Interface edits in a minibinder directed at the bacterial UPF0102 protein DDZ40_03810

The binder covered a surface of the bacterial UPF0102 protein DDZ40_03810 where a short loop between two strands, bearing a proline and a phenylalanine, lay beside a helix rich in basic residues. Every structure and binding outcome described here came from computation, and none was measured.

Target sequence: MVPDKRLTGQEGEDRAAIVLKKEGYRIIATNFRSPFGEIDIIAEEDGCLVFVEVKRRKGRTFGTSFEAIDARKKRHIIRSAQVYLKTNRSLGRRVRFDVVGIDGDEVRLIRHAFGEEKG

Starting binder, 82 residues: SKEFEKAYKEVAKEVLKKFREQKPEILKRGGVFTDDDLADLMDENADLYEKHPNAFTELWKRLRKLKTADAVDKVLESVANQ

Computed backbone of the complex, before any changes:
């Protein structure tokens, strides 16, 4: 059960997907690339299309590192989500942006981590 | 096709224009062209994605392989001035 080596960044995304499934999400896609950036996980929860960013915590600070996604990164994620919605004929769907934070063995899900700004 | 080639050149011209506005700042950081720099550049030109999605996407595929601002400038200039 326990892997022979420590989790990598990509293994962290796999663990995030496992946690999301346990939380009732249905995984639709992973590692979606667009000209405006990458979306780590695309999922569905209760009819809502969810775009998920997986982040490792900055281990040296006591603050909540996950609230520190800067506006630049948020815009890239939102624009990439718009590409997904257009190409998958989902423009009318309810959408949400979540974050999964990984700190060693601990995984934390933050629903509604940020909202869509004007697109 | 010739239609694609025209769009590709036009997209490159507009992207180059915007890139050269940002290039001095990138050079001040040592000239490394990051994934975030690429995403910003493409975001500033998002209207071109709506107009010429295939040409925009093909340019992006080429630019994402580049690691320095000077390499990006050279590729954009080469395409823009064909």

The binder met this surface with its second and third helices. Each mutant was built on, and compared with, the best design up to that point, called the template.

The first mutant carried asparagine in place of Ala39, which had rested against target Phe36 and His76, and phenylalanine in place of Thr57, which had grazed target Pro35. Together the edits decreased the binder's predicted affinity. Phe57 packed against target Pro35 and Val83, and binder Tyr49 reached target Lys86, but Asn39 kept only the Phe36 contact. A polar amide may have suited this aromatic patch poorly, although either edit could have been responsible.

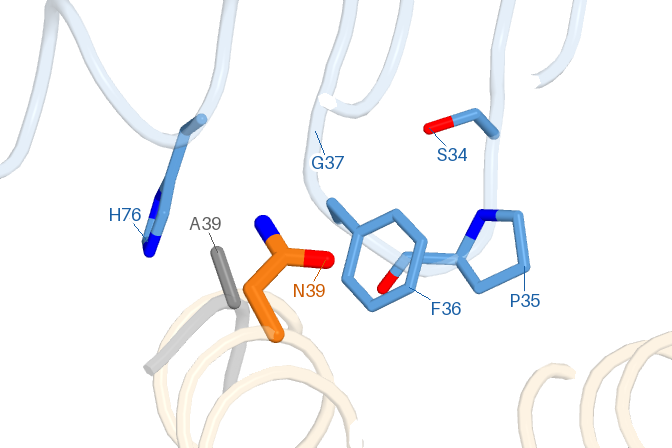
Asparagine (orange) in place of Ala39 (gray), with target residues including Phe36 and His76 in blue. Throughout, dashed lines are the polar contacts of just the one model drawn; the text counts only contacts that most of the models share.

Lysine in place of Asp37 reversed the charge of a residue that had formed a salt bridge with target Arg72. Carrying this edit, the binder was improved in predicted binding and became the template. Lys37 made no steady contact with the target, so the contacts did not explain the gain.

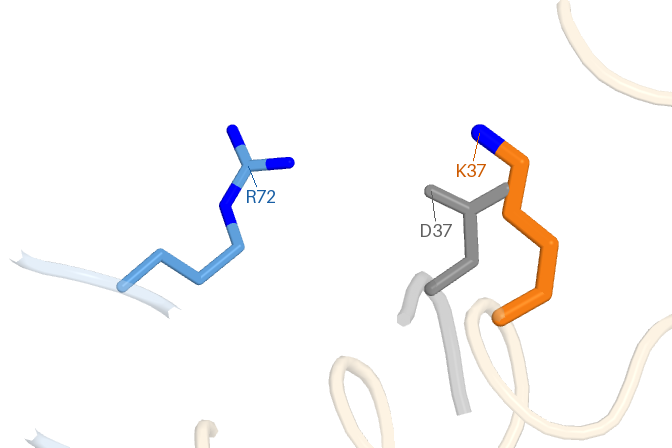
Lysine in place of Asp37, with target Arg72.

Phenylalanine in place of Met42 was paired with lysine in place of Arg64. The methionine had lain against target Pro35 and Phe36, and the arginine near the like charge of target Arg33. Modeling suggested that the binder lost affinity, and the template was kept. Phe42 touched only Pro35, while Lys64 brushed Arg33. A rigid ring may have followed the loop less well than flexible methionine.

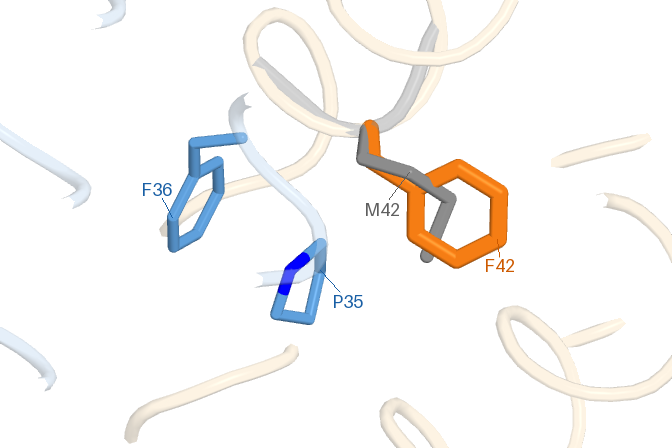
Phenylalanine in place of Met42, with target Pro35 and Phe36.

The next mutant had proline in place of Ala39 and asparagine in place of Asp40. In the template, the alanine touched target Phe36, while the aspartate formed a salt bridge with target Arg72 and a hydrogen bond with His76. The pair was computed to be roughly affinity-neutral and was not adopted. Pro39 contacted target Phe36 and Gly37, and Asn40 simply leaned on Arg72. Added packing may have offset the lost polar bonds.

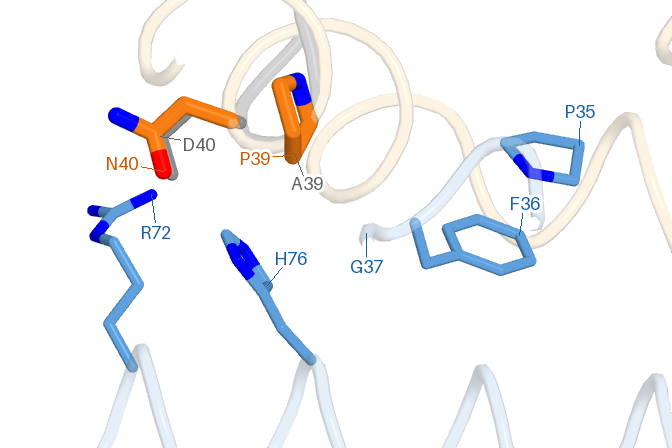
Proline in place of Ala39 and asparagine in place of Asp40, with target Phe36, Gly37, Arg72 and His76.

Isoleucine was then placed at both Ala39, which had touched target Phe36, and Thr57, which had skimmed target Pro35. After these edits, the binder showed a predicted gain in affinity and became the template. Ile39 spanned target Phe36, Gly37 and His76, and Ile57 settled on Pro35. The hydrogen bond to target His76 passed from binder Asp40 to Asp43, and binder Pro53 met target Lys86, while binder Met42 and Asp43 stopped packing against target Phe36 and Arg75, respectively. Branched nonpolar side chains probably filled the space around the loop better, though neither edit could be credited alone.

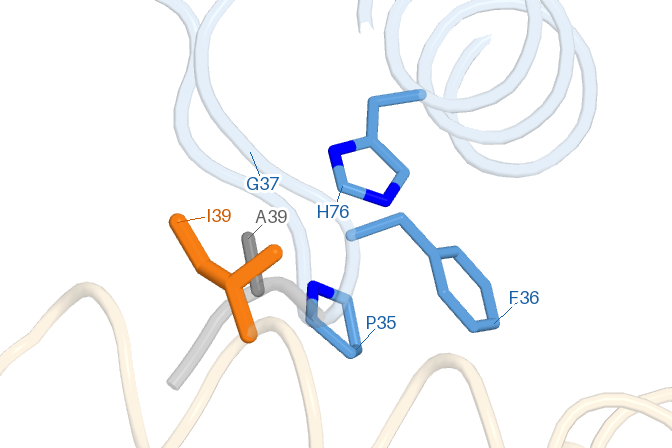
Isoleucine in place of Ala39, with target Phe36, Gly37 and His76.

Isoleucine in place of Trp60 came with glutamate in place of Arg64. The tryptophan had covered target Arg33, Ser34 and Pro35, and the arginine had sat close to Arg33. These edits greatly decreased predicted affinity, and no reliable pose emerged. Loss of the broad indole ring plausibly outweighed any benefit from placing an opposite charge near Arg33.

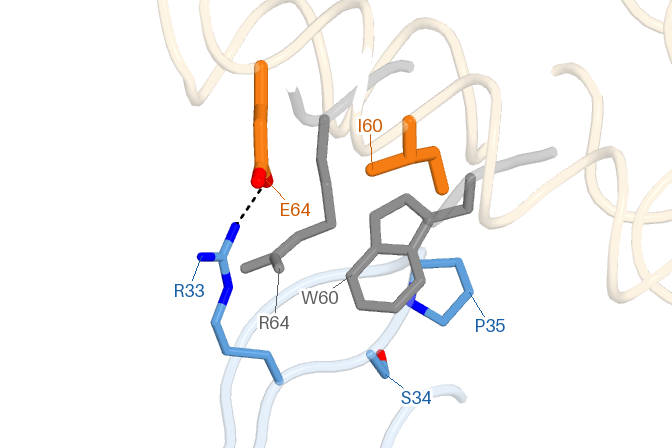
Isoleucine in place of Trp60 and glutamate in place of Arg64, with target Arg33, Ser34 and Pro35.

Another mutant combined tyrosine in place of Asp43 with phenylalanine in place of Tyr49. The aspartate had formed salt bridges with target Arg75 and Arg79 and a hydrogen bond with His76; the tyrosine had lain on target Phe36 and Val83. With both edits, the binder was severely impaired in predicted binding and could not be placed with confidence. Removing an acid from between two arginines seemed the likelier cause, but the missing hydroxyl at position 49 could also have mattered.

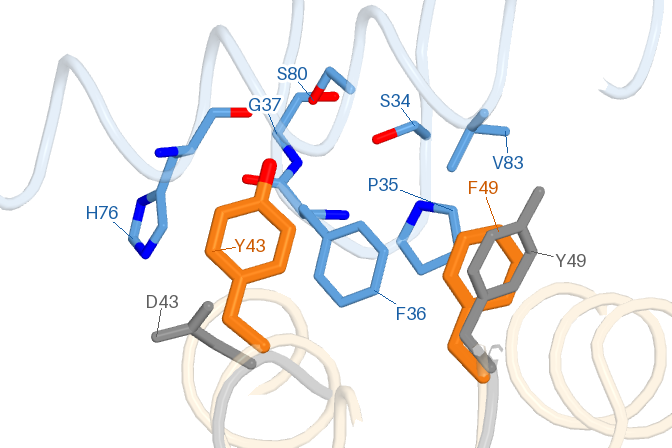
Tyrosine in place of Asp43 and phenylalanine in place of Tyr49, laid onto the template's pose, with target Phe36, His76 and Val83.

Glutamate in place of Asp40, the salt-bridge partner of target Arg72, was tested with proline in place of Arg64, the neighbor of target Arg33. Modeling indicated that the binder lost much of its affinity, leaving no dependable pose. Proline lacks the backbone hydrogen needed for helical bonding and may have disrupted the third helix, although the longer acid was not tested separately.

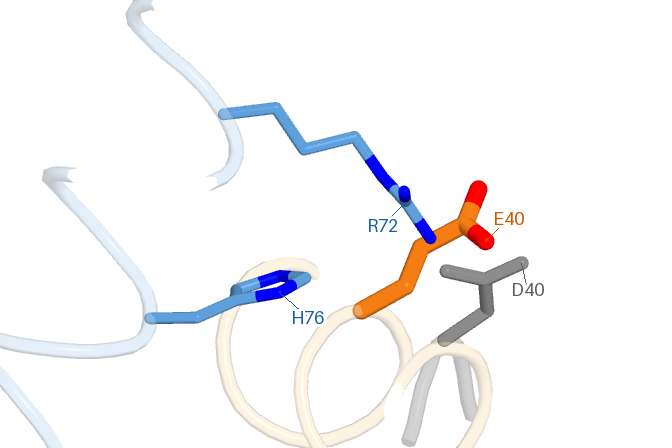
Glutamate in place of Asp40, laid onto the template's pose, with target Arg72 and His76.

Tryptophan in place of Leu38 altered a second-helix residue that had made no steady target contact. This edit was predicted to be strongly affinity-reducing. Trp38 also found no lasting partner, but the pose shifted: binder Asp43 lost a backbone hydrogen bond with target Arg79, and binder Pro53 left target Lys86. The bulky ring may have disturbed the binder's own packing.

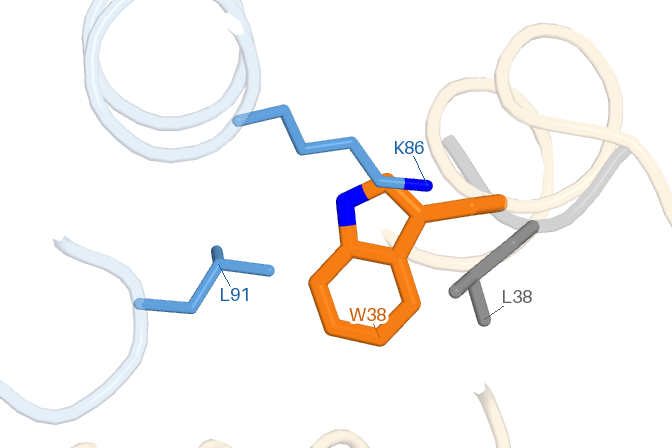
Tryptophan in place of Leu38, with the template laid onto the new pose and target Lys86 and Leu91 shown.

Leucine in place of Phe56 changed a third-helix residue that had pressed against target Pro35 and Phe36. After this edit, the binder showed a large loss in predicted affinity. Leu56 did not hold contact with the target, and binder Ile39 and Asp43 both parted from target His76. The aromatic ring therefore appeared to grip the loop and help seat the neighboring helix.

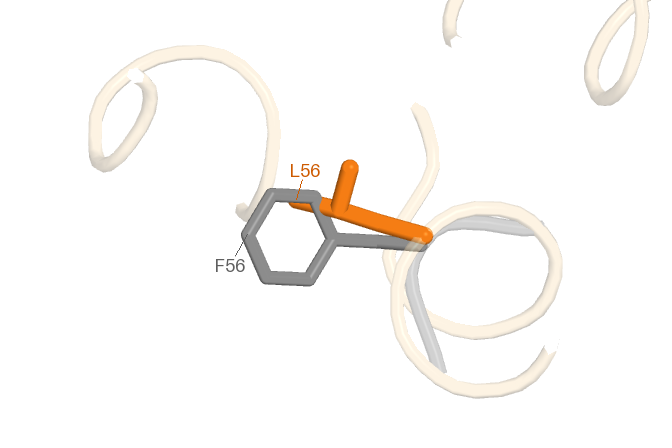
Leucine in place of Phe56, with the template laid onto the new pose.

Glutamine in place of Tyr49, which had contacted target Phe36 and Val83, accompanied phenylalanine in place of Trp60, which had stretched from target Arg33 to Pro35. The edits decreased the binder's computed affinity. In the resulting, different pose, Gln49 had no steady partner and Phe60 reached only Pro35. Reduced nonpolar coverage of the loop was a likely reason.

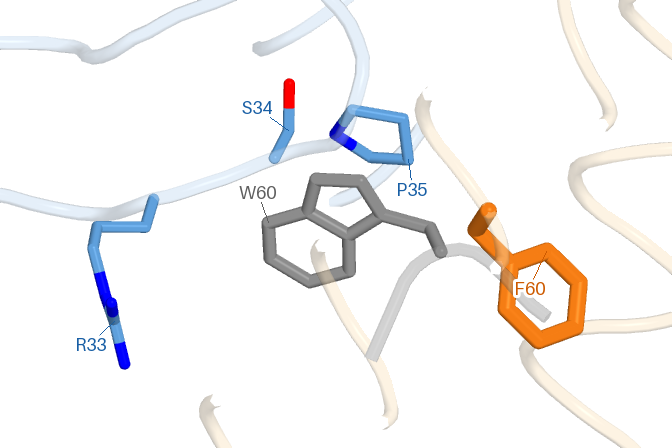
Phenylalanine in place of Trp60, with target Arg33, Ser34 and Pro35.

Lysine in place of Asp35, which had lacked a steady target contact, was combined with tryptophan in place of Ala46, which had touched target Phe36 and Arg79. Carrying both, the binder was improved in modeled binding and became the template. Lys35 formed a salt bridge with target Glu38, and Trp46 added target Gln82 to the alanine's contacts. Binder Met42 regained target Phe36, while binder Asp43 lost target His76. The new charge pair, the larger packing surface or both could have produced the gain.

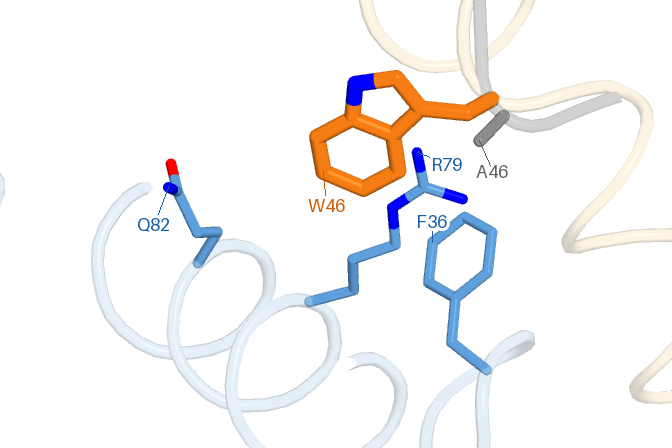
Tryptophan in place of Ala46, with target Phe36, Arg79 and Gln82.

Asparagine in place of binder Asp36 neutralized a residue that had only brushed target Arg72. Modeling suggested that the binder retained about the same affinity, and the template stayed unchanged. Asn36 made the same glancing contact, so this peripheral charge probably contributed little.

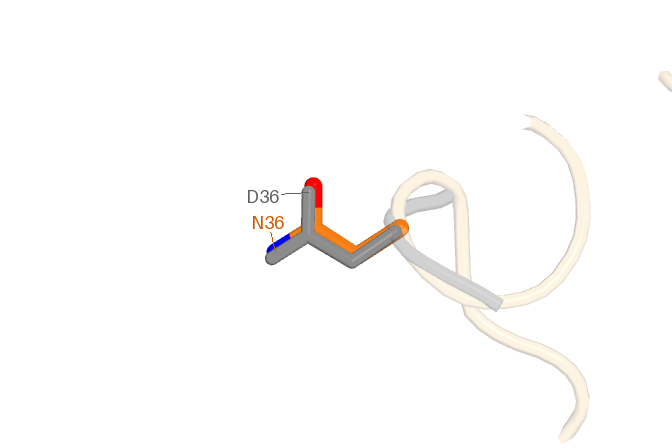
Asparagine in place of binder Asp36.

Alanine in place of both Ile39 and Trp46 restored two starting residues. The isoleucine had contacted target Phe36, Gly37 and His76, and the tryptophan target Phe36, Arg79 and Gln82. The reversion was computed to be strongly affinity-reducing. Ala39 kept only Phe36, and Ala46 fell short of Gln82. Elsewhere, binder Asp43 returned to target His76, and target Lys86 exchanged its contact with binder Pro53 for a salt bridge with binder Glu50. Because Lys35 was still present, the result pointed to the value of bulk at one or both reverted positions.

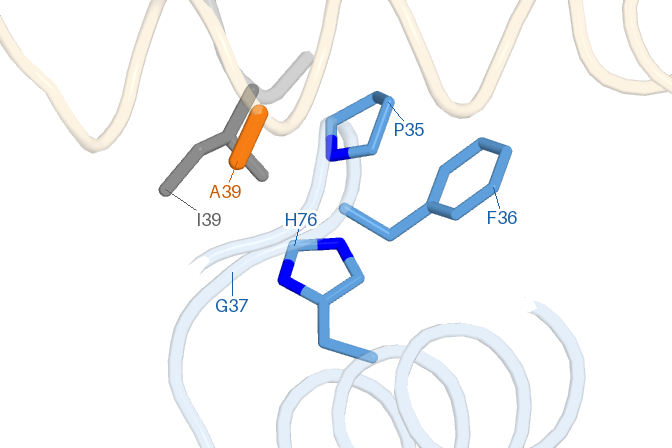
Alanine in place of Ile39, with target Phe36, Gly37 and His76.

Aspartate in place of Trp46 was joined by arginine in place of Phe56. Both rings had touched target Phe36, with the first also on target Arg79 and Gln82 and the second on target Pro35. After these edits, the binder showed a steep loss in predicted affinity and had no credible pose. Charged groups were probably costly to bury against the nonpolar loop, even with target Arg79 available to the aspartate.

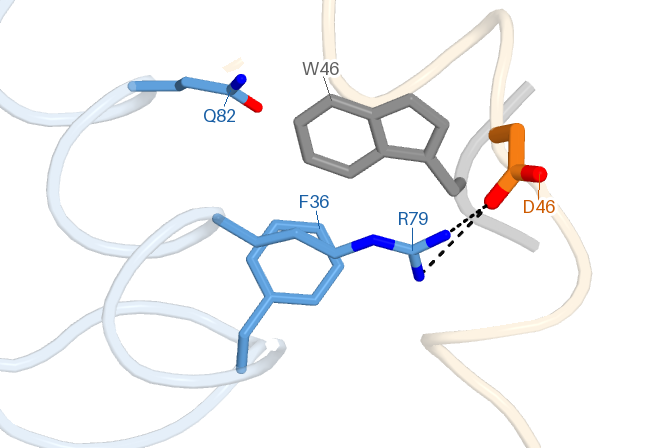
Aspartate in place of Trp46, with target Phe36, Arg79 and Gln82.

Methionine in place of Lys35, which had paired with target Glu38, was tried with glutamate in place of Leu38, which had grazed target Pro35. The edits sharply decreased predicted affinity. The binder adopted a different pose, with its Met35 on target Arg75 and His76 and its new glutamate against target Phe36. Either the lost salt bridge or a charge at a formerly nonpolar position could have unsettled the earlier arrangement.

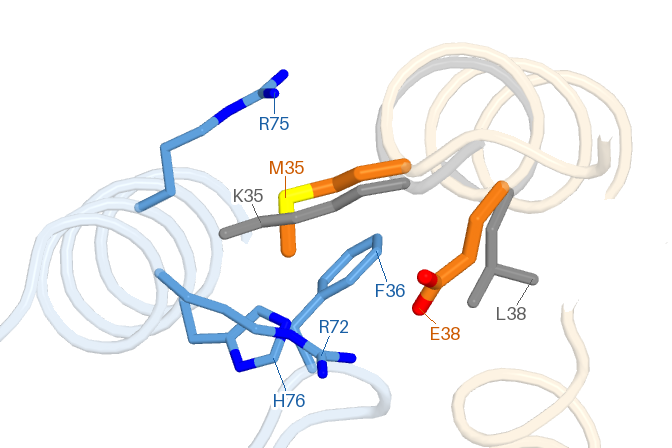
Methionine in place of Lys35 and glutamate in place of Leu38, with the template laid onto the new pose and target Phe36, Arg75 and His76 shown.

Methionine in place of Lys35 was also combined with leucine in place of Ile39. The lysine had bridged to target Glu38, and the isoleucine had covered target Phe36, Gly37 and His76. Relative to the template, this binder was greatly impaired in predicted binding, with no trustworthy pose. Both Met35 mutants were consistent with a useful role for the salt bridge, but neither isolated it, and leucine's different branching may also have fitted poorly.

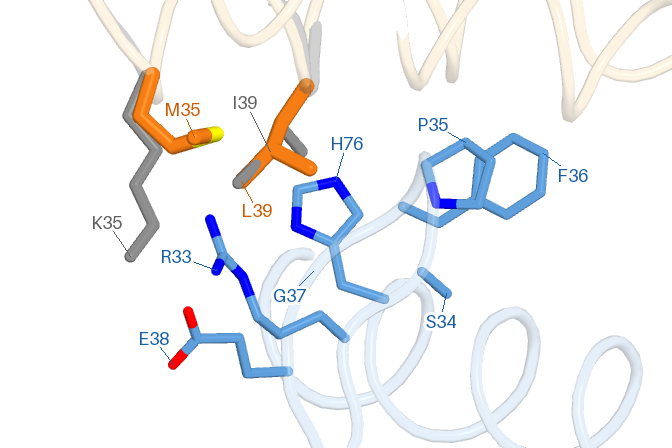
Leucine in place of Ile39 and methionine in place of Lys35, laid onto the template's pose, with target Phe36, Gly37, Glu38 and His76.

Glutamate was introduced in place of both Lys35, the partner of target Glu38, and Tyr49, which had rested on target Phe36 and Val83. Modeling suggested that the binder lost affinity, and the template was kept. Glu35 only skimmed target Arg33. Glu49 kept Phe36 and formed a salt bridge with target Lys86 but lost Val83, while binder Pro53 left Lys86. The new charge pair apparently did not make up for the lost bridge and aromatic packing.

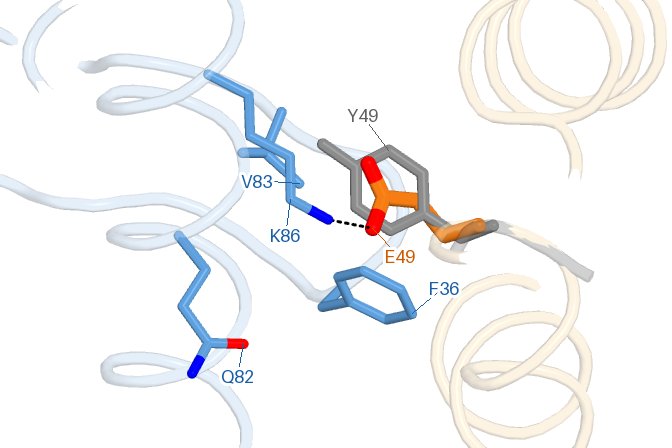
Glutamate in place of Tyr49, with target Phe36, Val83 and Lys86.

The best design overall carried lysine in place of Asp35 and Asp37, isoleucine in place of Ala39 and Thr57, and tryptophan in place of Ala46. It was predicted to bind far better than the starting binder, and its interface was modeled with confidence.

Final binder: SKEFEKAYKEVAKEVLKKFREQKPEILKRGGVFTKDKLIDLMDENWDLYEKHPNAFIELWKRLRKLKTADAVDKVLESVANQ

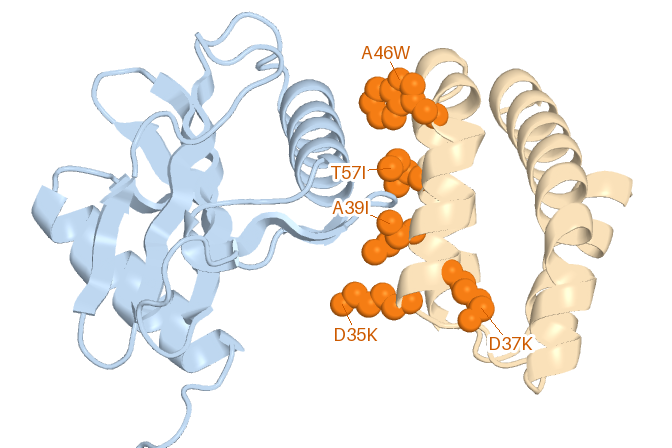
The final complex, with the target in pale blue, the binder in pale orange and side chains that differ from the start as orange spheres.

The predictions favored a binder that enclosed target Pro35 and Phe36 in nonpolar and aromatic side chains: isoleucine at binder positions 39 and 57, methionine at 42, tryptophan at 46 and 60, tyrosine at 49 and phenylalanine at 56. Of these, only Phe56 was tested alone, so support for the others came from paired edits. Around this core, the favored design matched the target's charges, with binder Asp40 facing target Arg72, binder Asp43 facing target Arg75 and Arg79, and binder Lys35 facing target Glu38. Lysine was also preferred to aspartate at binder position 37, despite giving up a salt bridge. The predictions argued against shrinking or charging the aromatic residues around the loop and against a bulky ring at binder position 38. Less directly, they disfavored an acid at 38, removal of the charge at 35 or 43, and proline at 64 in the third helix.